# Fitting a minibinder to a Shewanella DUF1456 protein

How can a small protein grip a surface where greasy side chains lie among charged ones? It must cover the nonpolar groups without stranding the charges that water would otherwise satisfy. That is the problem posed by this site on a DUF1456 family protein from an unclassified Shewanella. All structures and outcomes here are model predictions, and none is an experimental measurement.

Target sequence, possibly one domain of the protein: MINNDKFRQIRYIFNYNNTHALKIFKKMGAAMTEAELLAFMKKEEDAGFVLLSDELLCRFLDGIIIEKRGLKEGAELPKPLTELNNNMILRKIKIALQLKDDDILAALKMADFRLSKSELGALFQKPEHKNYRNCGDQILRYTIKGLGLIHREK

Starting minibinder, 70 residues: MSEAEKEFLRLFEKLQKRERVTKKQQARLYDLYKKAGGDNGENWLIDYLFWNLVMEHPAIEDSEEEEEEQ

Backbone model:
Amino acid sequence: MINNDKFRQIRYIFNYNNTHALKIFKKMGAAMTEAELLAFMKKEEDAGFVLLSDELLCRFLDGIIIEKRGLKEGAELPKPLTELNNNMILRKIKIALQLKDDDILAALKMADFRLSKSELGALFQKPEHKNYRNCGDQILRYTIKGLGLIHREK
Amino acid sequence: MSEAEKEFLRLFEKLQKRERVTKKQQARLYDLYKKAGGDNGENWLIDYLFWNLVMEHPAIEDSEEEEEEQ
């Protein structure tokens, strides 16, 4: 699963149209045209497809966090990550939606995907920790699906 | 602001300027992160800052000799 697929799925959770997505990118120092945004929305096999970088996806996620949680006057976030894995994508979504681990487990269960609390905890460990696990694309996809069912239906 | 949050931010500012941090330094920051409410969702900024640092500044083994810091 490439970042463009993840970007589309994340936009779906938050129900963000093109105008809103462009506003987030502009606020996060990555102003772009609607045509450039639409290139990221293309399928990989389509003409005019442009691969979405880890940095741009990180800027988008950080922009969502600021919008949803607020940032104190005068405060700044550090530079966006230049490399972004699924573990950090999941954590940024967790922060943006103010989720607890049990909310993520409930979302996975709603999407018919079983994960234990300890297995989820391993995804949130430090990369150097002996119990650290890489978050696979499948876990991320089912989490996003479950969150979409919860947040879009109500 | 709690004393743990103030201590976290002070240590964070020092460590984020480094290319790498030691495992001991990271563990100290992690303890402050927990005390400041980062791990339970009470303080989203502390949660964000800690994990951003972990990803950008890979931990190295503590030296048998105290090479970098006090």
């Amino acid at each position: 699963m490439i970042n463009n697929d993840k970007f589309r799925q994340i936009r779906y959770i938050f129900n963000y149209n093109n105008t809103h997505a462009l506003k987030i990118f502009k606020k996060m120092g990555a102003a772009m045209t609607e045509a450039e945004l639409l290139a990221f929305m293309k399928k990989e096999e389509d003409a005019g497809f442009v691969l979405l970088s880890d940095e741009l996806l990180c800027r988008f996620l950080d922009g969502i966090i600021i919008e949803k949680r607020g940032l104190k006057e005068g405060a700044e976030l550090p530079k966006p990550l230049t490399e972004l894995n699924n573990n950090m994508i999941l954590r940024k979504i967790k922060i943006a939606l103010q989720l607890k681990d049990d909310d993520i487990l409930a979302a996975l269960k709603m999407a018919d995907f079983r994960l234990s609390k300890s297995e989820l905890g391993a995804l949130f460990q430090k990369p150097e920790h002996k119990n650290y696990r890489n978050c696979g694309d499948q876990i991320l996809r089912y989490t996003i699906k479950g969150l979409g069912l919860i947040h879009r239906e109500k | 602001m709690s004393e743990a949050e103030k201590e976290f931010l002070r240590l964070f500012e020092k460590l984020q300027k480094r290319e790498r941090v030691t495992k001991k330094q990271q563990a100290r920051l992690y303890d402050l992160y927990k005390k400041a409410g980062g791990d339970n969702g009470e303080n989203w900024l502390i949660d964000y800052l800690f994990w951003n640092l972990v990803m950008e500044h890979p931990a190295i083994e503590d030296s048998e000799e105290e090479e970098e810091e006090q």

Mutations are always in the binder, and every residue mentioned from number 62 upward belongs to the target. Each step modifies the current lead, the best design so far, and is compared with it.

## Step 1: p.Tyr30Glu and p.Leu45Tyr

Q: Tyr30, in the binder's second helix, has no steady target contact, and Leu45, in its third, grazes Leu71 and Leu77. How does predicted affinity change with p.Tyr30Glu and p.Leu45Tyr?

A: It rises, and this becomes the current lead. Glu30 forms a salt bridge with Lys126, while Tyr45 rests on Leu71 and Ala75 and hydrogen-bonds to the Glu76 backbone. Either could outweigh the loss of Asp47's salt bridge to Arg91.

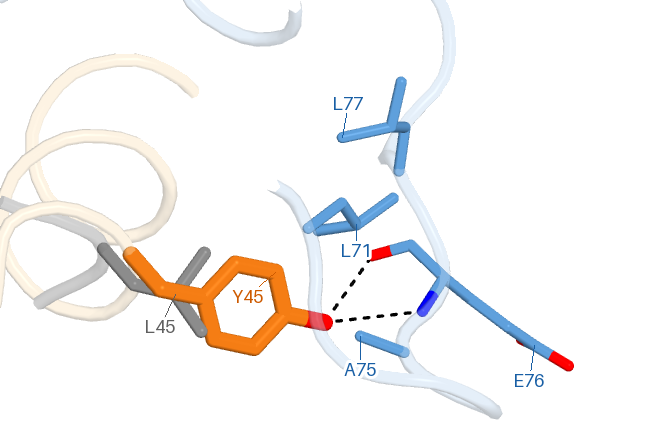
p.Leu45Tyr near Leu71, Ala75, Glu76 and Leu77, with the old side chain gray, the new one orange and target residues blue. Throughout, dashed lines are the polar contacts of just the one model drawn; the discussion ignores those that don't recur across predictions.

## Step 2: p.Trp44Gln and p.Asn52Leu

Q: In the third helix, Trp44 covers Ile65, Ile66, Arg69, Leu71 and Ile95. Asn52 touches Pro78 and Leu81 and hydrogen-bonds to Lys92 and the Lys79 backbone. Would p.Trp44Gln with p.Asn52Leu be worth keeping?

A: No, predicted binding declines sharply, and no reliable complex emerges. Glutamine probably cannot cover tryptophan's greasy patch, though leucine also gives up hydrogen bonds.

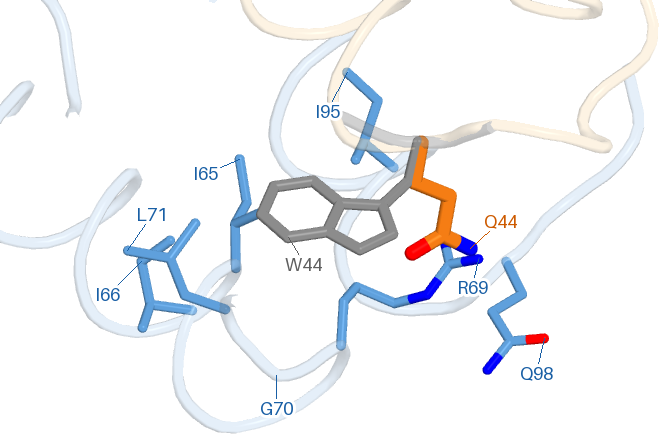
p.Trp44Gln laid onto the earlier pose, near Ile65, Ile66, Arg69, Leu71 and Ile95.

## Step 3: p.Met55Val

Q: Met55, in the third helix, touches Leu81, Met88 and Pro127. What is the predicted effect of p.Met55Val on binding?

A: Neutral, so the current lead stays. Val55 still reaches Leu81 and Met88, suggesting that a smaller nonpolar group suffices.

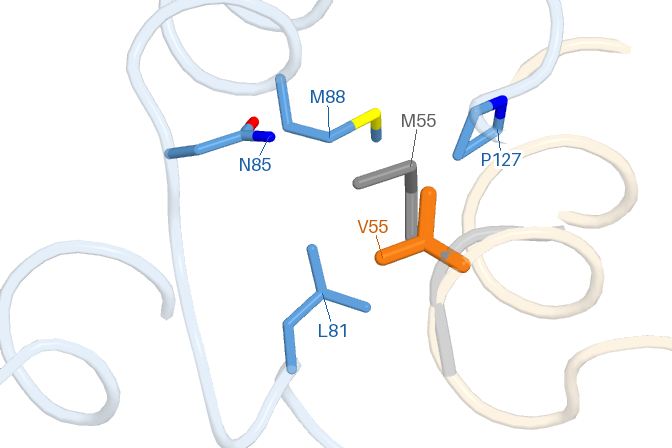
p.Met55Val near Leu81, Met88 and Pro127.

## Step 4: p.Tyr45Pro and p.Val54Ile

Q: Tyr45 lies against the target's Leu71–Glu76 loop, while Val54, in the third helix, brushes Lys126 and Pro127. Describe the change in predicted affinity from p.Tyr45Pro and p.Val54Ile.

A: It falls steeply, leaving the binder's placement uncertain. Proline is the likelier cause, since it removes the aromatic ring and can distort a helix.

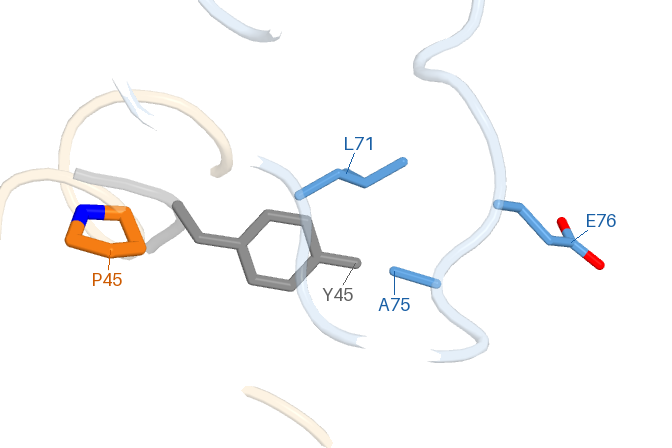
p.Tyr45Pro near Leu71, Ala75 and Glu76.

## Step 5: p.Val21Ile and p.Gln26Glu

Q: Val21, in a loop, makes no lasting target contact. Gln26, in the second helix, hydrogen-bonds to Lys126 and Glu128. Would p.Val21Ile with p.Gln26Glu be worth adopting?

A: No, predicted binding declines. Ile21 also lacks a steady contact. Glu26 pairs with Lys126 but sits near Glu128, and repulsion between the acids may cost more than the salt bridge earns.

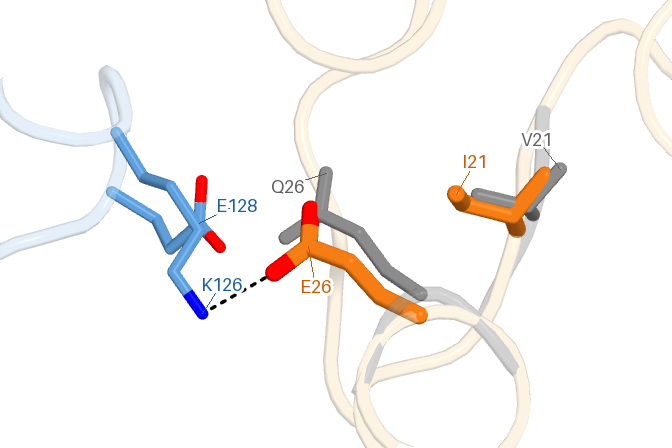
p.Gln26Glu and p.Val21Ile, with target Lys126 and Glu128.

## Step 6: p.Asn52Lys and p.Glu56Met

Q: Asn52 hydrogen-bonds to Lys92 and the Lys79 backbone. Glu56, in the same helix, touches Leu81 and bonds to Thr82's side chain and backbone. In brief, how do p.Asn52Lys and p.Glu56Met affect predicted binding?

A: Very negatively, with no dependable binding arrangement. Lys52 would bring positive charge near two target lysines, and methionine cannot replace glutamate's hydrogen bonds. Either may be responsible.

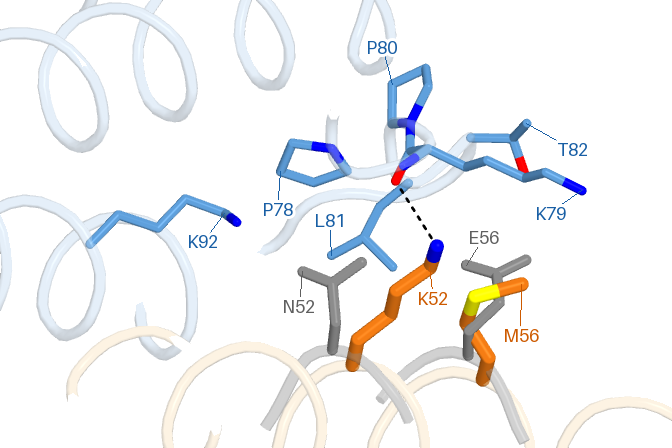
p.Asn52Lys and p.Glu56Met near Pro78, Lys79, Leu81, Thr82 and Lys92.

## Step 7: p.Gln26Thr and p.Val54Asp

Q: Gln26 bonds to Lys126 and Glu128, and Val54 skims Lys126 and Pro127. What happens to predicted affinity with p.Gln26Thr and p.Val54Asp?

A: It drops sharply, and the complex is no longer convincingly modelled. Threonine may be too short for glutamine's bonds, while aspartate puts charge in a nonpolar position and favors helices poorly.

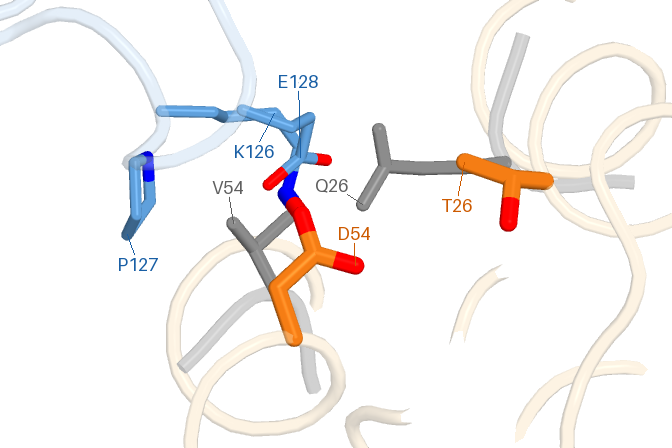
p.Val54Asp and p.Gln26Thr, with target Lys126, Pro127 and Glu128.

## Step 8: p.Tyr45Arg and p.Met55Arg

Q: Tyr45 rests on Leu71 and Ala75, and Met55 on Leu81, Met88 and Pro127. Would p.Tyr45Arg with p.Met55Arg be worth keeping?

A: No, predicted binding is far weaker, with no trustworthy placement. Both mutations push charge against nonpolar groups, probably at a high cost in shed water.

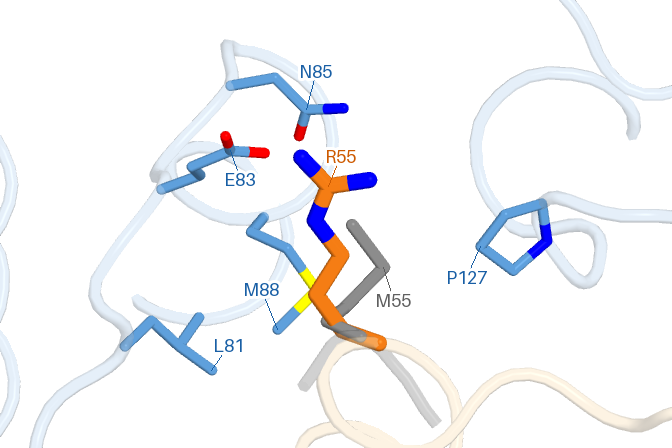
p.Met55Arg near Leu81, Asn85, Met88 and Pro127.

## Step 9: p.Val54Ile

Q: Val54 only just reaches Lys126 and Pro127. What is the predicted effect of p.Val54Ile alone?

A: Neutral, and it is not kept. Ile54 settles against Lys126, but Leu49 and Asn52 lose touch with Pro78. This tolerance points to proline as the trouble in step 4.

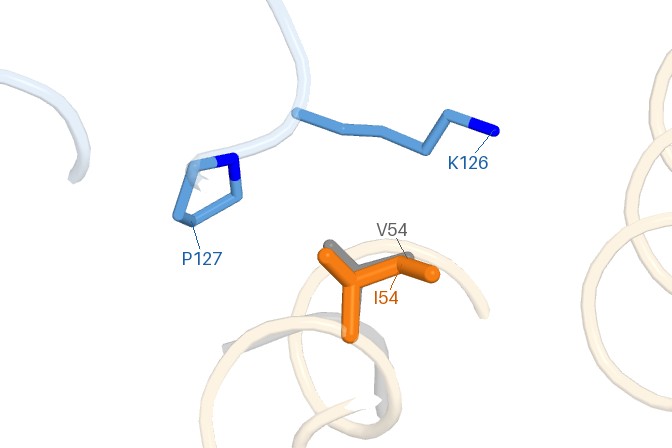
p.Val54Ile near Lys126 and Pro127.

## Step 10: p.Tyr45Gly

Q: Tyr45 covers Leu71 and Ala75 and bonds to the Glu76 backbone. Describe the change in predicted affinity from p.Tyr45Gly.

A: It falls steeply, and the binder finds no clear seat. Glycine leaves nothing to lay against the target loop and probably loosens the helix too.

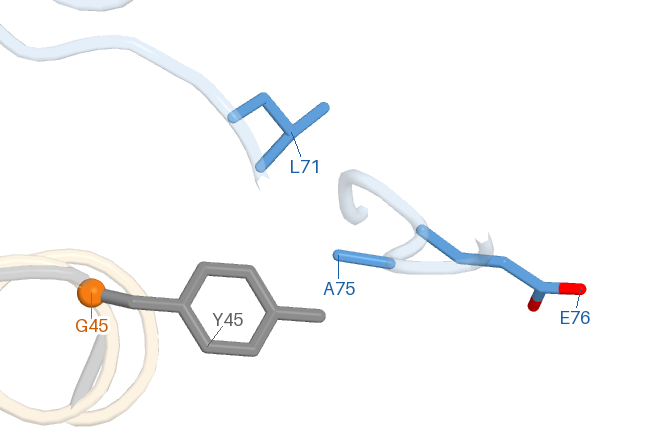
p.Tyr45Gly laid onto the earlier pose, near Leu71, Ala75 and Glu76.

## Step 11: p.Asp47Glu

Q: Asp47, in the third helix, makes only glancing contact with Arg91 and Ile95. If p.Asp47Glu were adopted, would it be worth keeping?

A: Yes, predicted binding improves, making this the current lead. Glu47 forms salt bridges with Arg91 and Lys94 and leans on Ile95, while Tyr45 gains contact with Leu77. One extra methylene apparently brings the acid within reach of both charges.

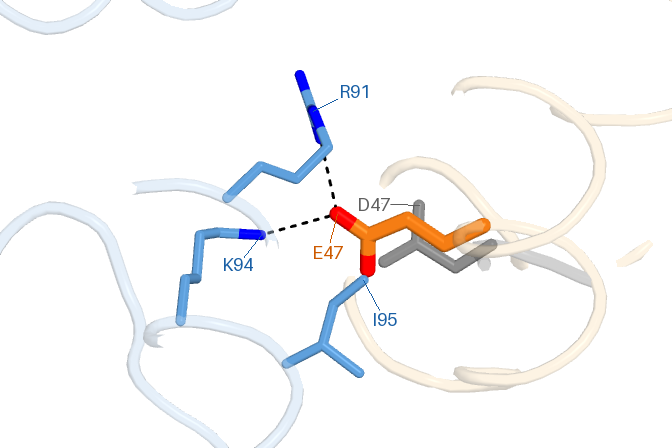
p.Asp47Glu near Arg91, Lys94 and Ile95.

## Step 12: p.Tyr45Phe

Q: Tyr45 now touches Leu71, Ala75, Glu76 and Leu77 and bonds to the Glu76 backbone. How does p.Tyr45Phe affect predicted binding?

A: Neutrally, so tyrosine stays. Phe45 keeps Leu71, Ala75 and Leu77 without the hydrogen bond, suggesting that the hydroxyl adds little.

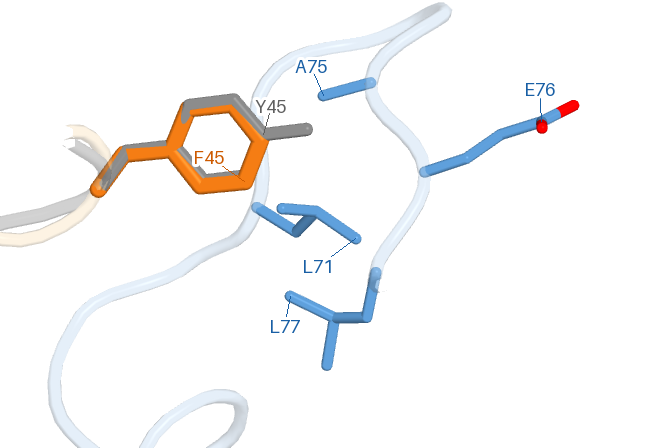
p.Tyr45Phe near Leu71, Ala75, Glu76 and Leu77.

## Step 13: p.Tyr48Arg

Q: Tyr48, in the third helix, nestles among Asp62, Ile65, Leu77 and Pro78 and hydrogen-bonds to Asp62. Describe the change in predicted affinity from p.Tyr48Arg.

A: It plunges, and no credible complex remains. Arginine could in principle pair with Asp62, but it probably suits the nonpolar surroundings and nearby Lys92 poorly.

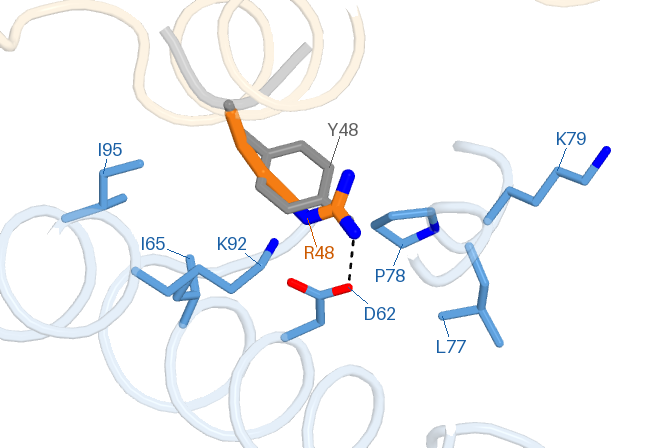
p.Tyr48Arg near Asp62, Ile65, Leu77, Pro78 and Lys92.

## Step 14: p.Tyr45Met and p.Asn52Val

Q: Tyr45 spans the Leu71–Leu77 loop, while Asn52 touches Pro78 and Leu81 and bonds to Lys92. Would p.Tyr45Met with p.Asn52Val be worth adopting?

A: No, predicted binding declines greatly. Met45 keeps only Leu77, Val52 merely grazes Leu81 and Met88, and Gln26 loses its bond to Lys126. Thinner contact at both positions may explain the drop.

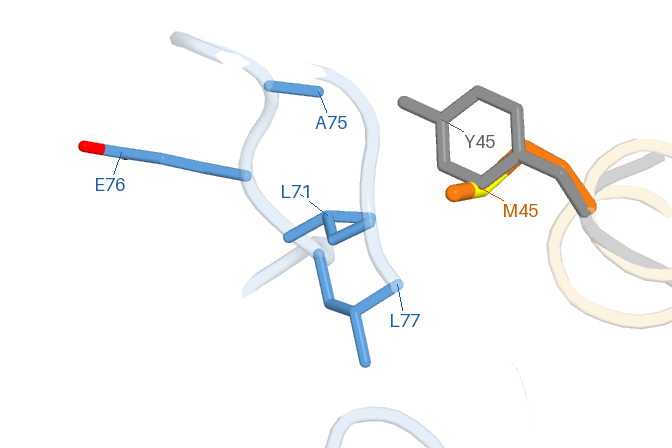
p.Tyr45Met near Leu71, Ala75, Glu76 and Leu77.

## Step 15: p.Tyr45Leu and p.Tyr48His

Q: Tyr45 covers the Leu71–Leu77 loop, and Tyr48 contacts Asp62, Ile65, Leu77 and Pro78. What is the predicted effect of p.Tyr45Leu with p.Tyr48His?

A: Neutral, and neither is kept. Leu45 touches only Leu71, His48 retains Asp62 and Pro78, and Glu47 loses Lys94. Trp44 gains a bond to the Gly70 backbone, but the contacts do not fully explain why so many losses are tolerated.

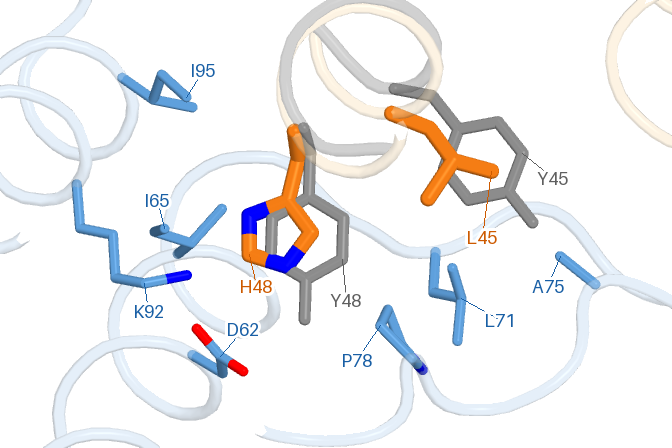
p.Tyr48His and p.Tyr45Leu near Asp62, Ile65, Leu71, Ala75 and Pro78.

## Step 16: p.Ala59Val

Q: Ala59, in a binder loop, brushes Glu128. How does predicted affinity respond to p.Ala59Val?

A: It holds steady, and the current lead stands. Val59 makes the same faint contact, probably too peripheral to matter.

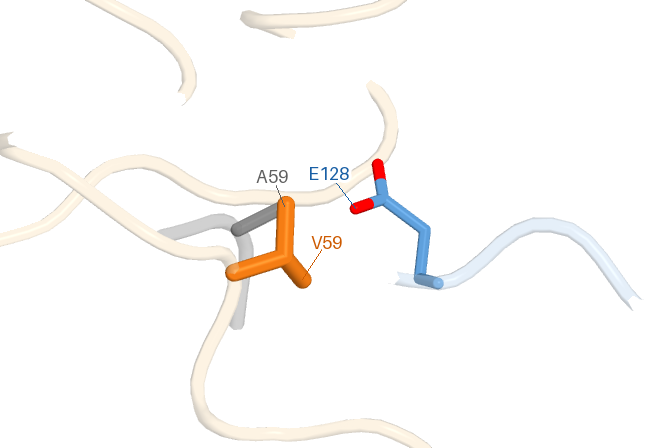
p.Ala59Val near Glu128.

## Step 17: p.Glu30Trp and p.Asn52Tyr

Q: Glu30 forms a salt bridge with Lys126, while Asn52 touches Pro78 and Leu81 and bonds to Lys92. Would p.Glu30Trp with p.Asn52Tyr be worth keeping?

A: Yes, predicted binding improves, and this becomes the current lead. Trp30 lies against Lys126. Tyr52 covers Pro78, Lys79 and Leu81 and bonds to the Lys79 backbone, while Tyr48 picks up a bond to Lys92. Broader packing probably helps, though this step cannot divide the credit.

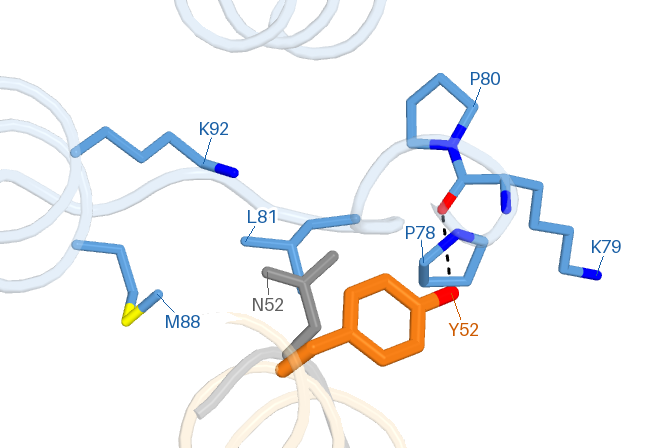
p.Asn52Tyr near Pro78, Lys79, Leu81 and Lys92.

## Step 18: p.Gln26His and p.Glu56Thr

Q: Gln26 now only skims Lys126 and Glu128, while Glu56 touches Leu81 and hydrogen-bonds to Thr82. What is the predicted effect of p.Gln26His with p.Glu56Thr?

A: Neutral, so neither is carried forward. His26 has no steady contact, and Thr56 just grazes Leu81. The Thr82 bonds appear dispensable here, perhaps because water readily replaces them.

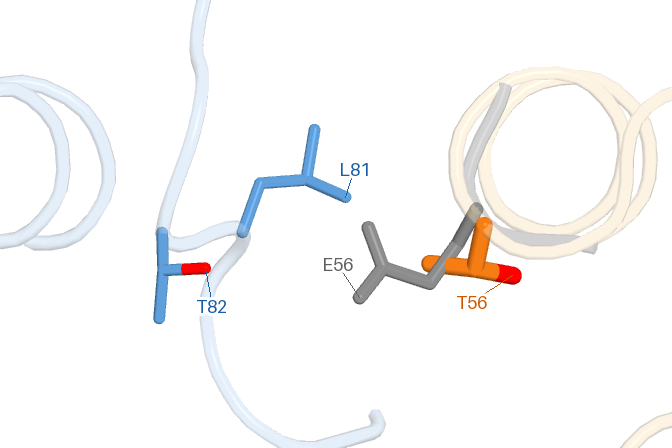
p.Glu56Thr near Leu81 and Thr82.

## Step 19: p.Tyr52Asn

Q: Tyr52 covers Pro78, Lys79 and Leu81 and bonds to the Lys79 backbone. Describe the change in predicted affinity from p.Tyr52Asn.

A: It falls, so tyrosine stays. Asn52 touches Leu81 and bonds to Lys92, but Tyr48 loses its own Lys92 bond and Trp44 loses Leu77. With Trp30 unchanged, this isolates a benefit from Tyr52, probably through fuller coverage of the loop.

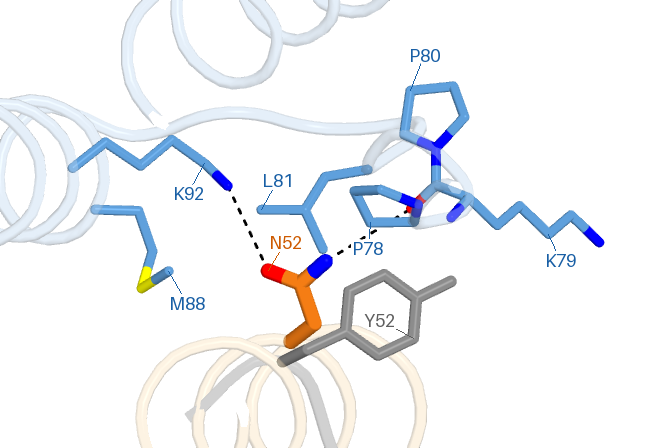
p.Tyr52Asn near Pro78, Lys79, Leu81 and Lys92.

## The final design

The best design is that of step 17, which differs from the start by p.Tyr30Trp, p.Leu45Tyr, p.Asp47Glu and p.Asn52Tyr. It is predicted to bind far better than the start, with a confidently modelled interface.

Final sequence: MSEAEKEFLRLFEKLQKRERVTKKQQARLWDLYKKAGGDNGENWYIEYLFWYLVMEHPAIEDSEEEEEEQ

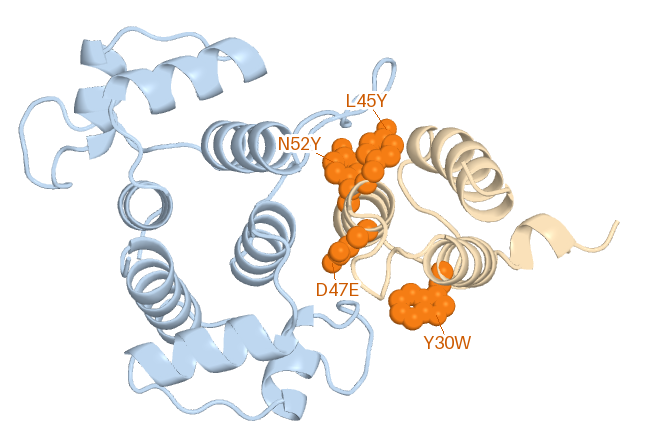
The final complex, with the target pale blue, the binder pale orange and side chains that differ from the start as orange spheres.

## What this target wants

The predictions favor a binder whose third helix lays large, mostly aromatic side chains along the site. Trp44 covers the patch around Ile65, Leu71 and Ile95, though it is never mutated alone. Tyr45, Tyr48 and Tyr52 follow the target loop from Leu71 to Leu81, and Trp51, never varied, meets Met88, Arg91, Gln125 and Lys126. Position 45 accepts phenylalanine, and leucine there is tolerated alongside histidine at 48. Position 52 does better with tyrosine than asparagine.

At 47, the predictions favor glutamate, long enough to reach Arg91 and Lys94. Positions 54 and 55 accept modest nonpolar side chains, while 56 and 59 appear more forgiving. Trp30 rests on Lys126, but its separate contribution is unknown.

They disfavor glycine or proline at 45 and arginine at 48. Paired mutations also argue, less firmly, against positive charge at 45, 52 or 55, small aliphatic side chains at 52, and acids at 26 or 54.